Substitutions in a minibinder against bacterial ribosomal protein bL17

Target, large ribosomal subunit protein bL17: MRHRVKGKKLGRPTEHRLLMLRNLVTDLIEHGKVVTTVARAKELKRLADKVINKAKQEDKVKAIREVLTIVTRKDVAYKLVNEIAPKYANRNGGYTRLLHYSFRKGDAAPTAIVMLVEPKEGNSEE

Starting binder, 72 residues in three helices: SEEELDEELERAMRAAMKIIQKIEETGKGSPELKRLAKEIKKAALDMDTKEEKRKTLALVKKFLRLAKKEAQ

Here is the predicted structure of the unmutated complex.
């Protein structure tokens, strides 16, 4: 009952969760979609908004540096800052959609597909 | 219009996937309804482009119309 002493750390669970979320957002950026549980999808959406906002900064060197605190692979970070984020220049947040793929059945957690929102093609002046 | 596609897809997919899961659990439904259900599940996992999203939405709408007809 008193095995938890102040200052004693449990270790791993928070680090594992953060690294998993960072890998999920990296995969989302690279592929445009990812499948995960609904609970993780909601966390992923918040992290994706954060990283895309960082990637939209005018100072590209700063943007890449800040994106790399979240995105786990350098090539994906450069792609995000140089290719993907500029397409969302006219949008403030809401860069992803959550599509329900399965629903709770017994012990099985519900799943969802998280996709990047289609950027407005064209600033086509139409 | 892009926002309309994403919103419509999200709404329609949610409705369809509930019915699809029920079909899988009960085994009930016409052969055509079951075929569309399988096609939708594959399409949802494979869609990447705007055009593939439109094709998936069309499949989902066809599925929902047929499911409604068969429930009557």
């Amino acid at each position: 009952m008193r095995h938890r002493v102040k200052g004693k750390k449990l270790g791993r669970p928070t680090e594992h969760r953060l690294l998993m979320l960072r890998n999920l957002v990296t995969d989302l950026i690279e592929h445009g979609k990812v499948v995960t549980t609904v609970a993780r999808a909601k966390e992923l959406k918040r992290l994706a908004d954060k990283v895309i906002n960082k990637a939209k900064q005018e100072d590209k060197v700063k943007a890449i540096r800040e994106v790399l605190t979240i995105v786990t692979r350098k090539d994906v970070a450069y792609k995000l800052v140089n290719e993907i984020a500029p397409k969302y220049a006219n949008r403030n947040g809401g860069y992803t959609r959550l599509l329900h793929y399965s629903f709770r059945k017994g012990d099985a957690a519900p799943t969802a597909i998280v996709m990047l929102v289609e950027p407005k093609e064209g600033n086509s002046e139409e | 219009s892009e926002e309309e596609l994403d919103e419509e897809l999200e709404r329609a997919m949610r409705a369809a996937m509930k019915i699809i899961q029920k079909i899988e659990e009960t085994g009930k439904g016409s052969p055509e309804l079951k075929r569309l259900a399988k096609e939708i599940k594959k399409a949802a996992l494979d869609m990447d482009t705007k055009e593939e999203k439109r094709k998936t939405l069309a499949l989902v709408k066809k599925f929902l119309r047929l499911a409604k007809k068969e429930a009557q």

The site is a patch of strands and loops. The target's strands present Lys33, Arg97, Leu99, His100, Tyr101, Ile113 and Met115, and its loops add Arg91, Phe103, Lys105, Val117 and Glu118. Every structure and every effect on binding described here is computed rather than measured. Each variant is made from the current lead and compared with it, beginning with the starting binder.

Problem 1. Does R14K, in helix 1, change predicted binding? Solution. The variant is a poorer predicted binder and is set aside. Binder Arg14 hydrogen-bonds to target His100 and lies against both that residue and Phe103. Lysine keeps the charge but lacks the flat guanidinium group, which may suit these rings. The variant cannot be placed reliably on the target, so this remains an inference.

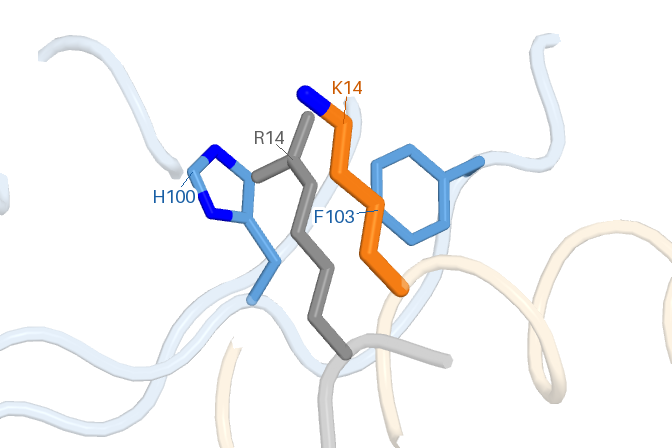
R14K beside target His100 and Phe103, with the old side chain gray, the new one orange and target residues blue. These views use one predicted model apiece and draw its polar contacts as dashes; a bond that most other predictions lack is treated as absent in the text.

Problem 2. What follows from L45F in helix 2 together with K50P and V60A in helix 3? Solution. Predicted binding is far weaker, with no dependable model of the complex. In the current lead, binder Leu45 meets target Lys33 and Tyr101, Lys50 only grazes the target, and Val60 makes no lasting contact. A bulkier ring or a proline in a helix could do harm, but this variant cannot separate the causes.

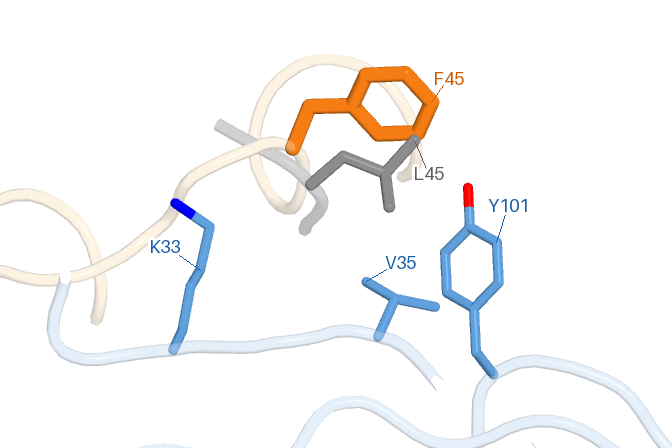
L45F near target Lys33, Val35 and Tyr101, with the variant overlaid on the earlier design's pose.

Problem 3. How does D6Y, early in helix 1, fare? Solution. It is predicted to bind far more tightly and becomes the current lead. Binder Asp6 rests against target Arg97, whereas Tyr6 also reaches Val117. The ring probably covers nonpolar surface that a short carboxylate cannot. Elsewhere, binder Lys50 gains a backbone hydrogen bond to target Glu118, while binder Lys41 loses its packing with target Tyr101, and binder Asp48 its salt bridge to target Lys33.

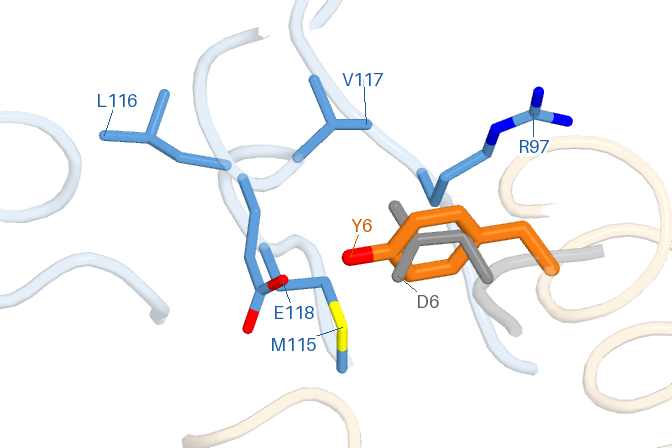
D6Y among target Arg97, Met115, Val117 and Glu118.

Problem 4. What is the effect of combining E2K, Y6E and K50R? Solution. The combination is far inferior by the score. Binder Lys2 gives up the salt bridge that Glu2 makes with target Arg91, and Arg50 touches target Glu118 without the former hydrogen bond. Binder Glu6 packs broadly and bonds to the backbone of Glu118, but brings its negative charge close to that acid. Repulsion may contribute, though no substitution is isolated.

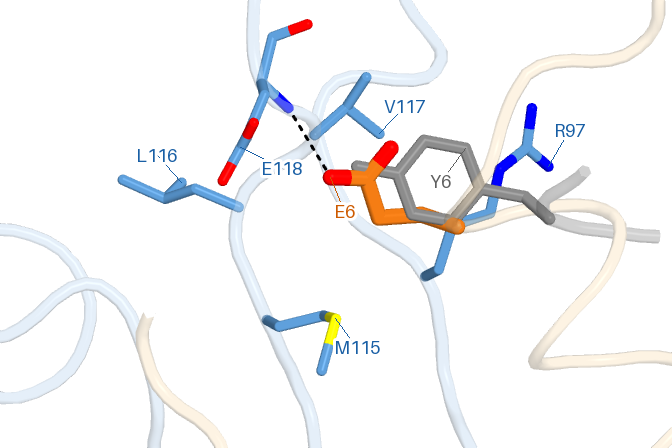
Y6E with target Arg97, Met115, Val117 and Glu118.

Problem 5. Is M17Y, further along helix 1, expected to help or hurt? Solution. It is expected to hurt greatly. Binder Met17 lies against target Tyr101, and with tyrosine in its place the binder finds no trustworthy position. A flexible methionine may fit a space that a rigid, polar-tipped ring does not.

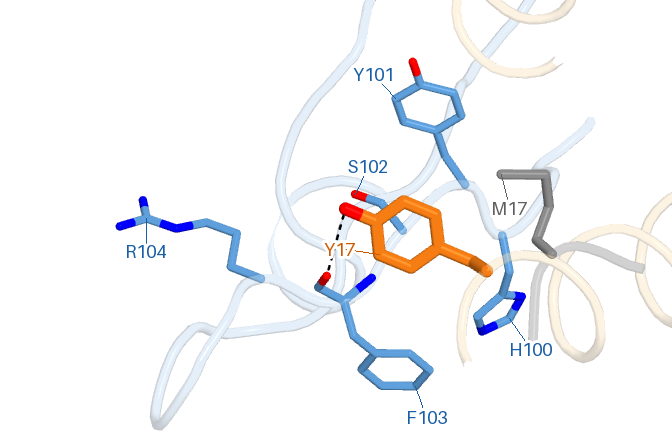
M17Y alongside the target stretch from His100 to Arg104.

Problem 6. How do E7D and L9N in helix 1 perform with A44M in helix 2? Solution. They make a much poorer predicted binder, whose placement is uncertain. In the current lead, binder Glu7 skims target Arg97, binder Leu9 meets target Leu99, and binder Ala44 sits against target Tyr101. Putting polar asparagine into a leucine pairing is one plausible cost, although the other substitutions may share the blame.

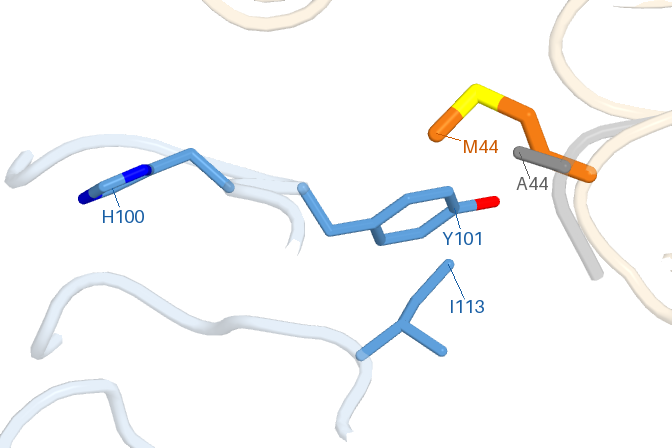
A44M near target His100, Tyr101 and Ile113, with the variant superimposed on the earlier design's pose.

Problem 7. What happens when helix 1 takes Y6D, M13E and R14T? Solution. The variant is predicted to bind far more weakly, and its contacts cannot be assigned. It removes the ring that covers target Arg97 and Val117, shortens the side chain that bonds to target His100, and puts a charge in place of binder Met13. Any of these could matter.

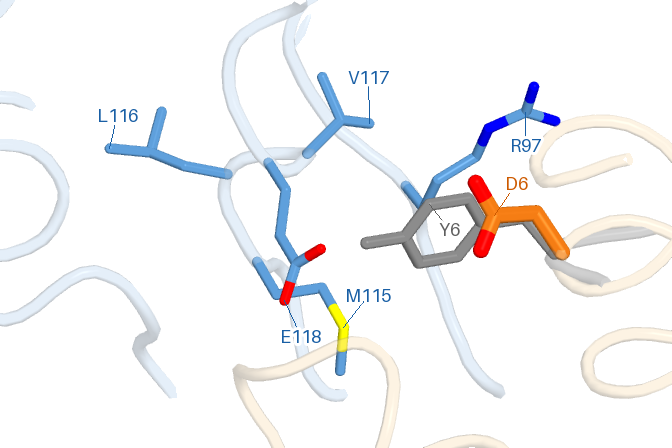
Y6D near target Arg97, Met115 and Val117, with the variant overlaid on the earlier design's pose.

Problem 8. Does D48G, in the loop between helices 2 and 3, make a difference? Solution. Yes, it is far inferior by the score. Binder Asp48 only brushes target Glu118, and Gly48 has no stable contact. Yet the binder shifts, and its Met47 loses a backbone hydrogen bond to target Lys33 while its Lys50 stops packing against target Glu118. Glycine may loosen a loop that positions these neighbours.

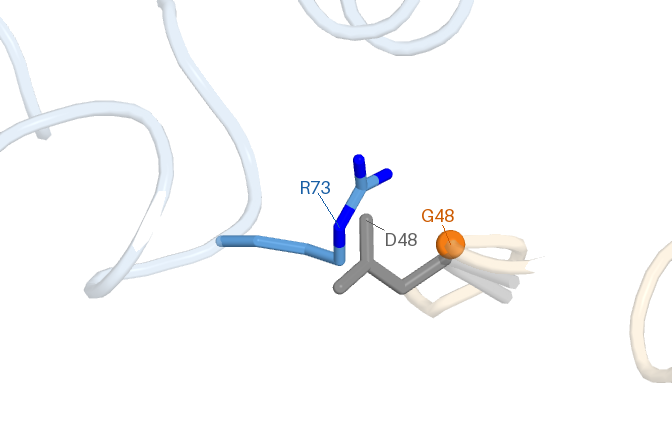
D48G and target Arg73, with the old binder overlaid on the new pose.

Problem 9. What does L45F do on its own? Solution. It weakens predicted binding sharply. Binder Leu45 nestles against target Tyr101 and Ile113. Phe45 keeps Tyr101 and the backbone hydrogen bond to target Lys33, but trades Ile113 for target Val35. The salt bridge from binder Glu10 to target Arg97 also goes, suggesting that the ring disturbs the fit beyond its own surroundings.

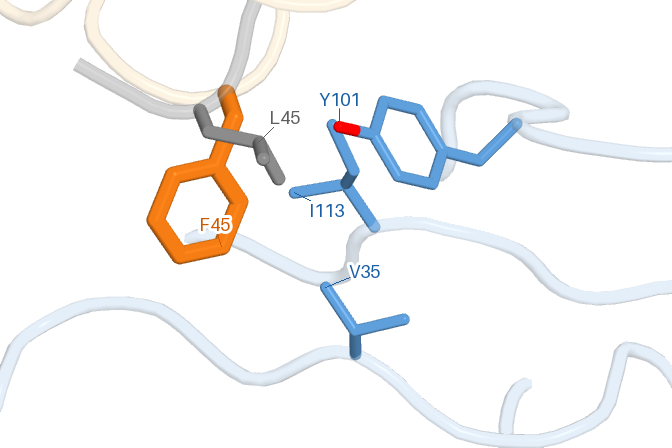
L45F beside target Val35, Tyr101 and Ile113.

Problem 10. Where does a variant with R14T, A44F and D48Y stand? Solution. It is a far poorer predicted binder. Binder Phe44 extends beyond target Tyr101 to Leu99, His100 and Ile113, while Tyr48 hardly engages the target. Binder Thr14 loses target His100, and binder Leu9 and Glu10 lose their packing with target Leu99 and salbridge partner Arg97, respectively. Wider contact at one position may come at the expense of the fit along helix 1.

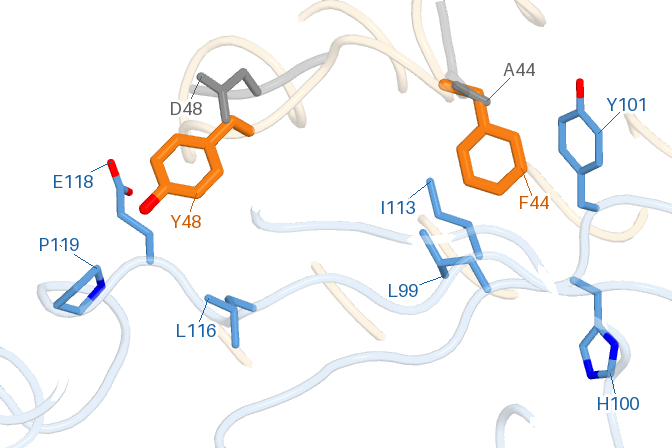
A44F and D48Y with target residues including Leu99, Tyr101, Ile113 and Glu118.

Problem 11. How does E25Y, at the far end of helix 1, compare? Solution. It is predicted to bind more weakly. Both side chains lie against target Lys105, but tyrosine offers no opposite charge, which may explain the cost. Binder Lys41 regains packing with target Tyr101, and binder Lys50 loses it with target Glu118.

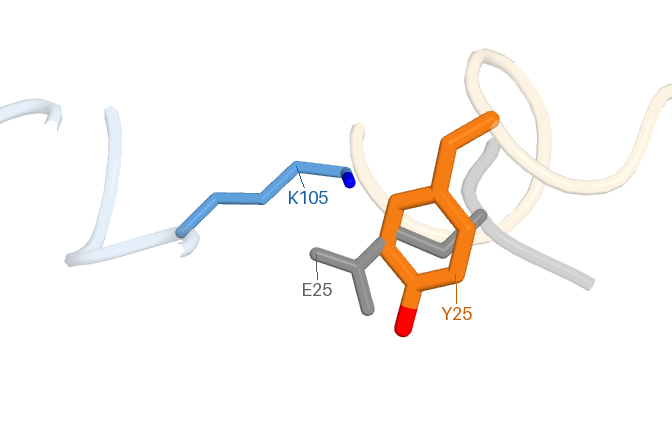
E25Y next to target Lys105.

Problem 12. What is expected of M13A, in the middle of helix 1? Solution. It is expected to hurt badly, and no reliable complex emerges. Binder Met13 makes only glancing contact with target His100, so direct contacts do not explain the result. Its side chain might instead support the binder's own helix packing.

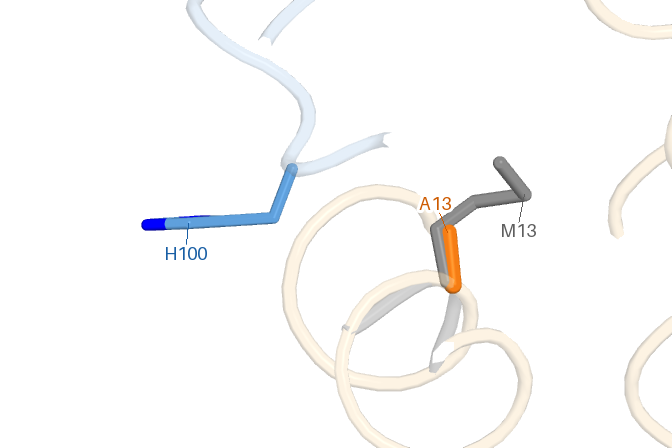
M13A near target His100, with the variant superimposed on the earlier design's pose.

Problem 13. What do Y6D, Q21M and K50P do together? Solution. Predicted binding is much weaker, and the bound arrangement is unresolved. Besides removing the binder's Tyr6 ring, the variant replaces Gln21, which hydrogen-bonds to the backbone of target Phe103. Proline also lacks a backbone NH, which could spoil the bond from binder position 50 to target Glu118. Their separate costs are unknown.

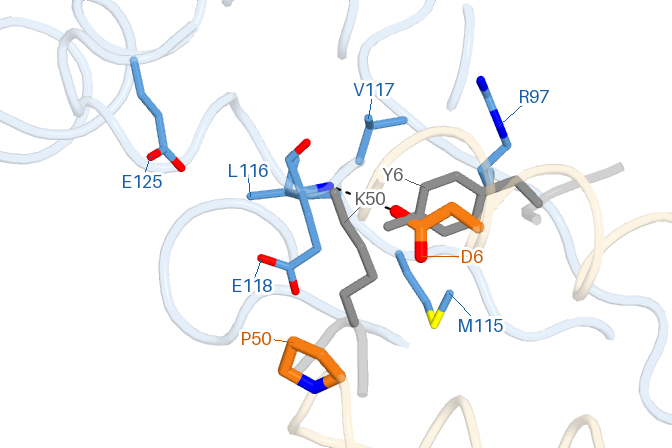
Y6D and K50P with target residues including Arg97, Val117 and Glu118.

Problem 14. How does the binder respond to E2A, E7Q and R14D in helix 1? Solution. The result is far inferior by the score. Binder Ala2 cannot form the salt bridge to target Arg91, and Gln7 has no lasting partner. Binder Asp14 still hydrogen-bonds to target His100 but no longer packs against it or Phe103. New contacts, including a salt bridge from binder Asp48 to target Lys33, apparently fail to compensate.

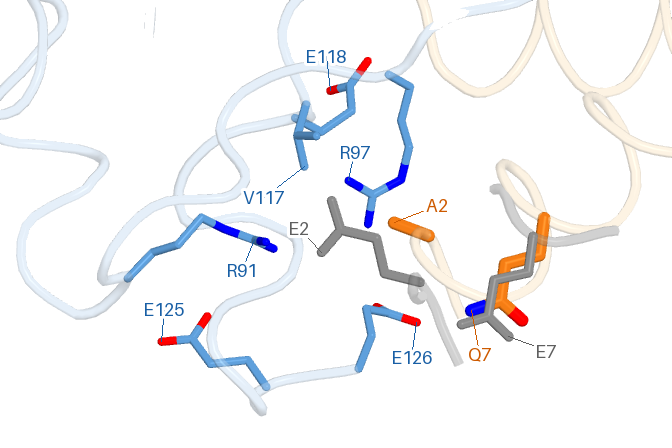
E2A and E7Q with target residues including Arg91, Arg97 and Glu118.

Problem 15. What comes of L45H in helix 2? Solution. The variant is a much poorer predicted binder. Binder His45 keeps the backbone hydrogen bond to target Lys33, which needs no particular side chain, but loses the packing with target Tyr101 and Ile113. A polar imidazole seems ill suited to this hydrophobic patch.

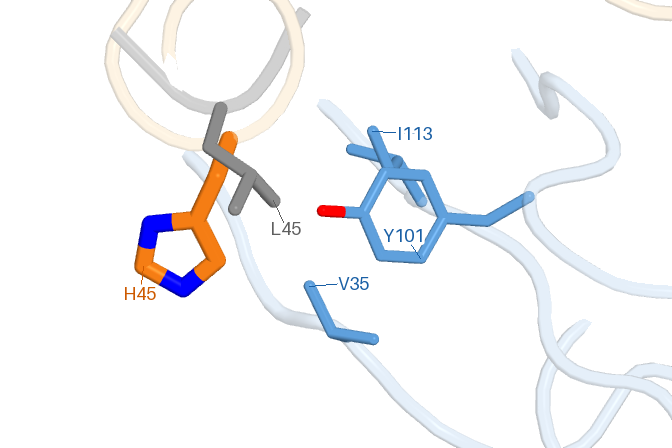
L45H beside target Val35, Tyr101 and Ile113.

Problem 16. And what of L45W at the same position? Solution. It too is predicted to bind far more weakly, with no dependable placement. Tryptophan is probably too large for the space by target Tyr101 and Ile113. Together with the phenylalanine and histidine variants, this suggests that leucine's branched shape matters as well as its hydrophobicity.

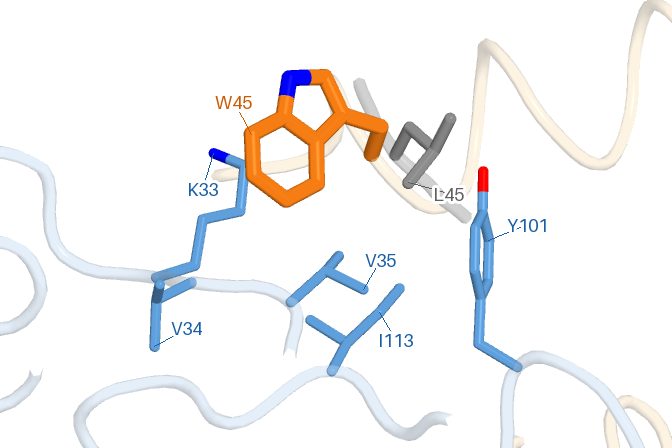
L45W among target Lys33, Val35, Tyr101 and Ile113.

Problem 17. What results from R14K, D46K and K50N, one in each helix? Solution. The variant is a better predicted binder and becomes the current lead, with Tyr6 retained. Binder Asn50 keeps the packing and backbone hydrogen bond to target Glu118 and adds a side-chain hydrogen bond, while binder Tyr6 now also meets target Met115. Binder Lys14 stays against target His100 and Phe103 without arginine's hydrogen bond, and binder Lys46, like the aspartate it replaces, only grazes target Lys33. The backbone bond from binder Lys41 to target Tyr101 is lost. Asn50 is a plausible source of the gain, especially as R14K alone is unfavourable in the starting binder, but no variant isolates it.

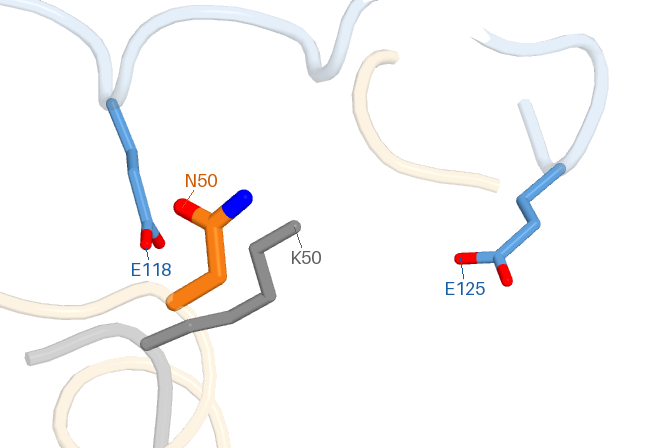
K50N with target Glu118 and Glu125.

Problem 18. How does Y6V affect this current lead? Solution. It is expected to hurt greatly. Binder Tyr6 spans target Arg97, Met115 and Val117 and hydrogen-bonds to the backbone of Glu118. Val6 reaches only Arg97, which also loses its salt bridge with binder Glu10. Being hydrophobic appears insufficient here without tyrosine's reach.

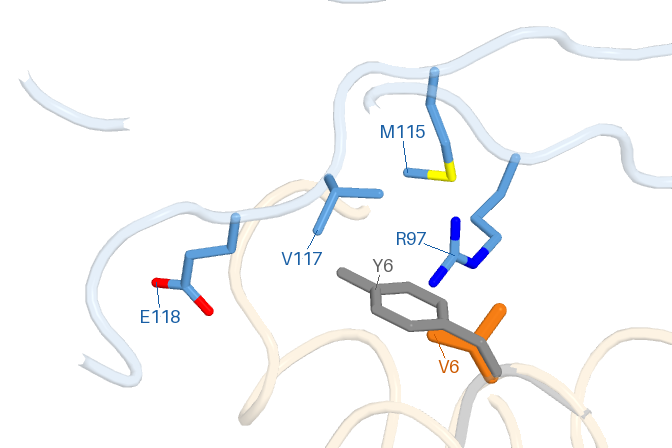
Y6V among target Arg97, Met115, Val117 and Glu118.

The best design overall is variant 17, which carries D6Y, R14K, D46K and K50N. It has a confidently modelled interface and is predicted to bind far more tightly than the start.

Final sequence: SEEELYEELERAMKAAMKIIQKIEETGKGSPELKRLAKEIKKAALKMDTNEEKRKTLALVKKFLRLAKKEAQ

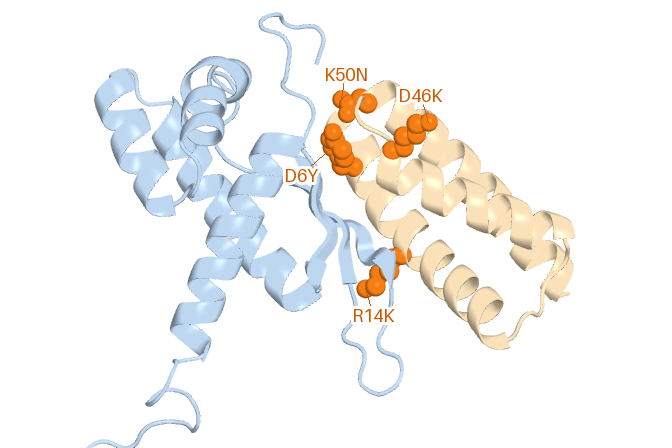
The final complex, with the target pale blue, the binder pale orange and side chains that differ from the start as orange spheres.

The predictions favour a binder whose first helix carries much of the interface. The clearest preference is for tyrosine at position 6, across target Arg97, Met115 and Val117. Nonpolar binder Leu9 and Met17 cover target Leu99, Tyr101 and Phe103, a long basic side chain at 14 lies against target His100 and Phe103, and binder Gln21 bonds to the target backbone. Binder glutamates at 2, 3, 10 and 25 pair with target Arg91, Arg97 and Lys105. Beyond that helix, the predictions favour leucine at 45 against target Tyr101 and Ile113, with the backbone at 45 and 47 bonding to target Lys33, and possibly asparagine at 50 for target Glu118.

They disfavour short or acidic residues at binder position 6, rings at 45, and tyrosine at 17 or 25. Proline at 50 is suspect, though seen only in combinations. They also argue against trimming binder Met13 or Asp48, which appear to matter despite scarcely touching the target.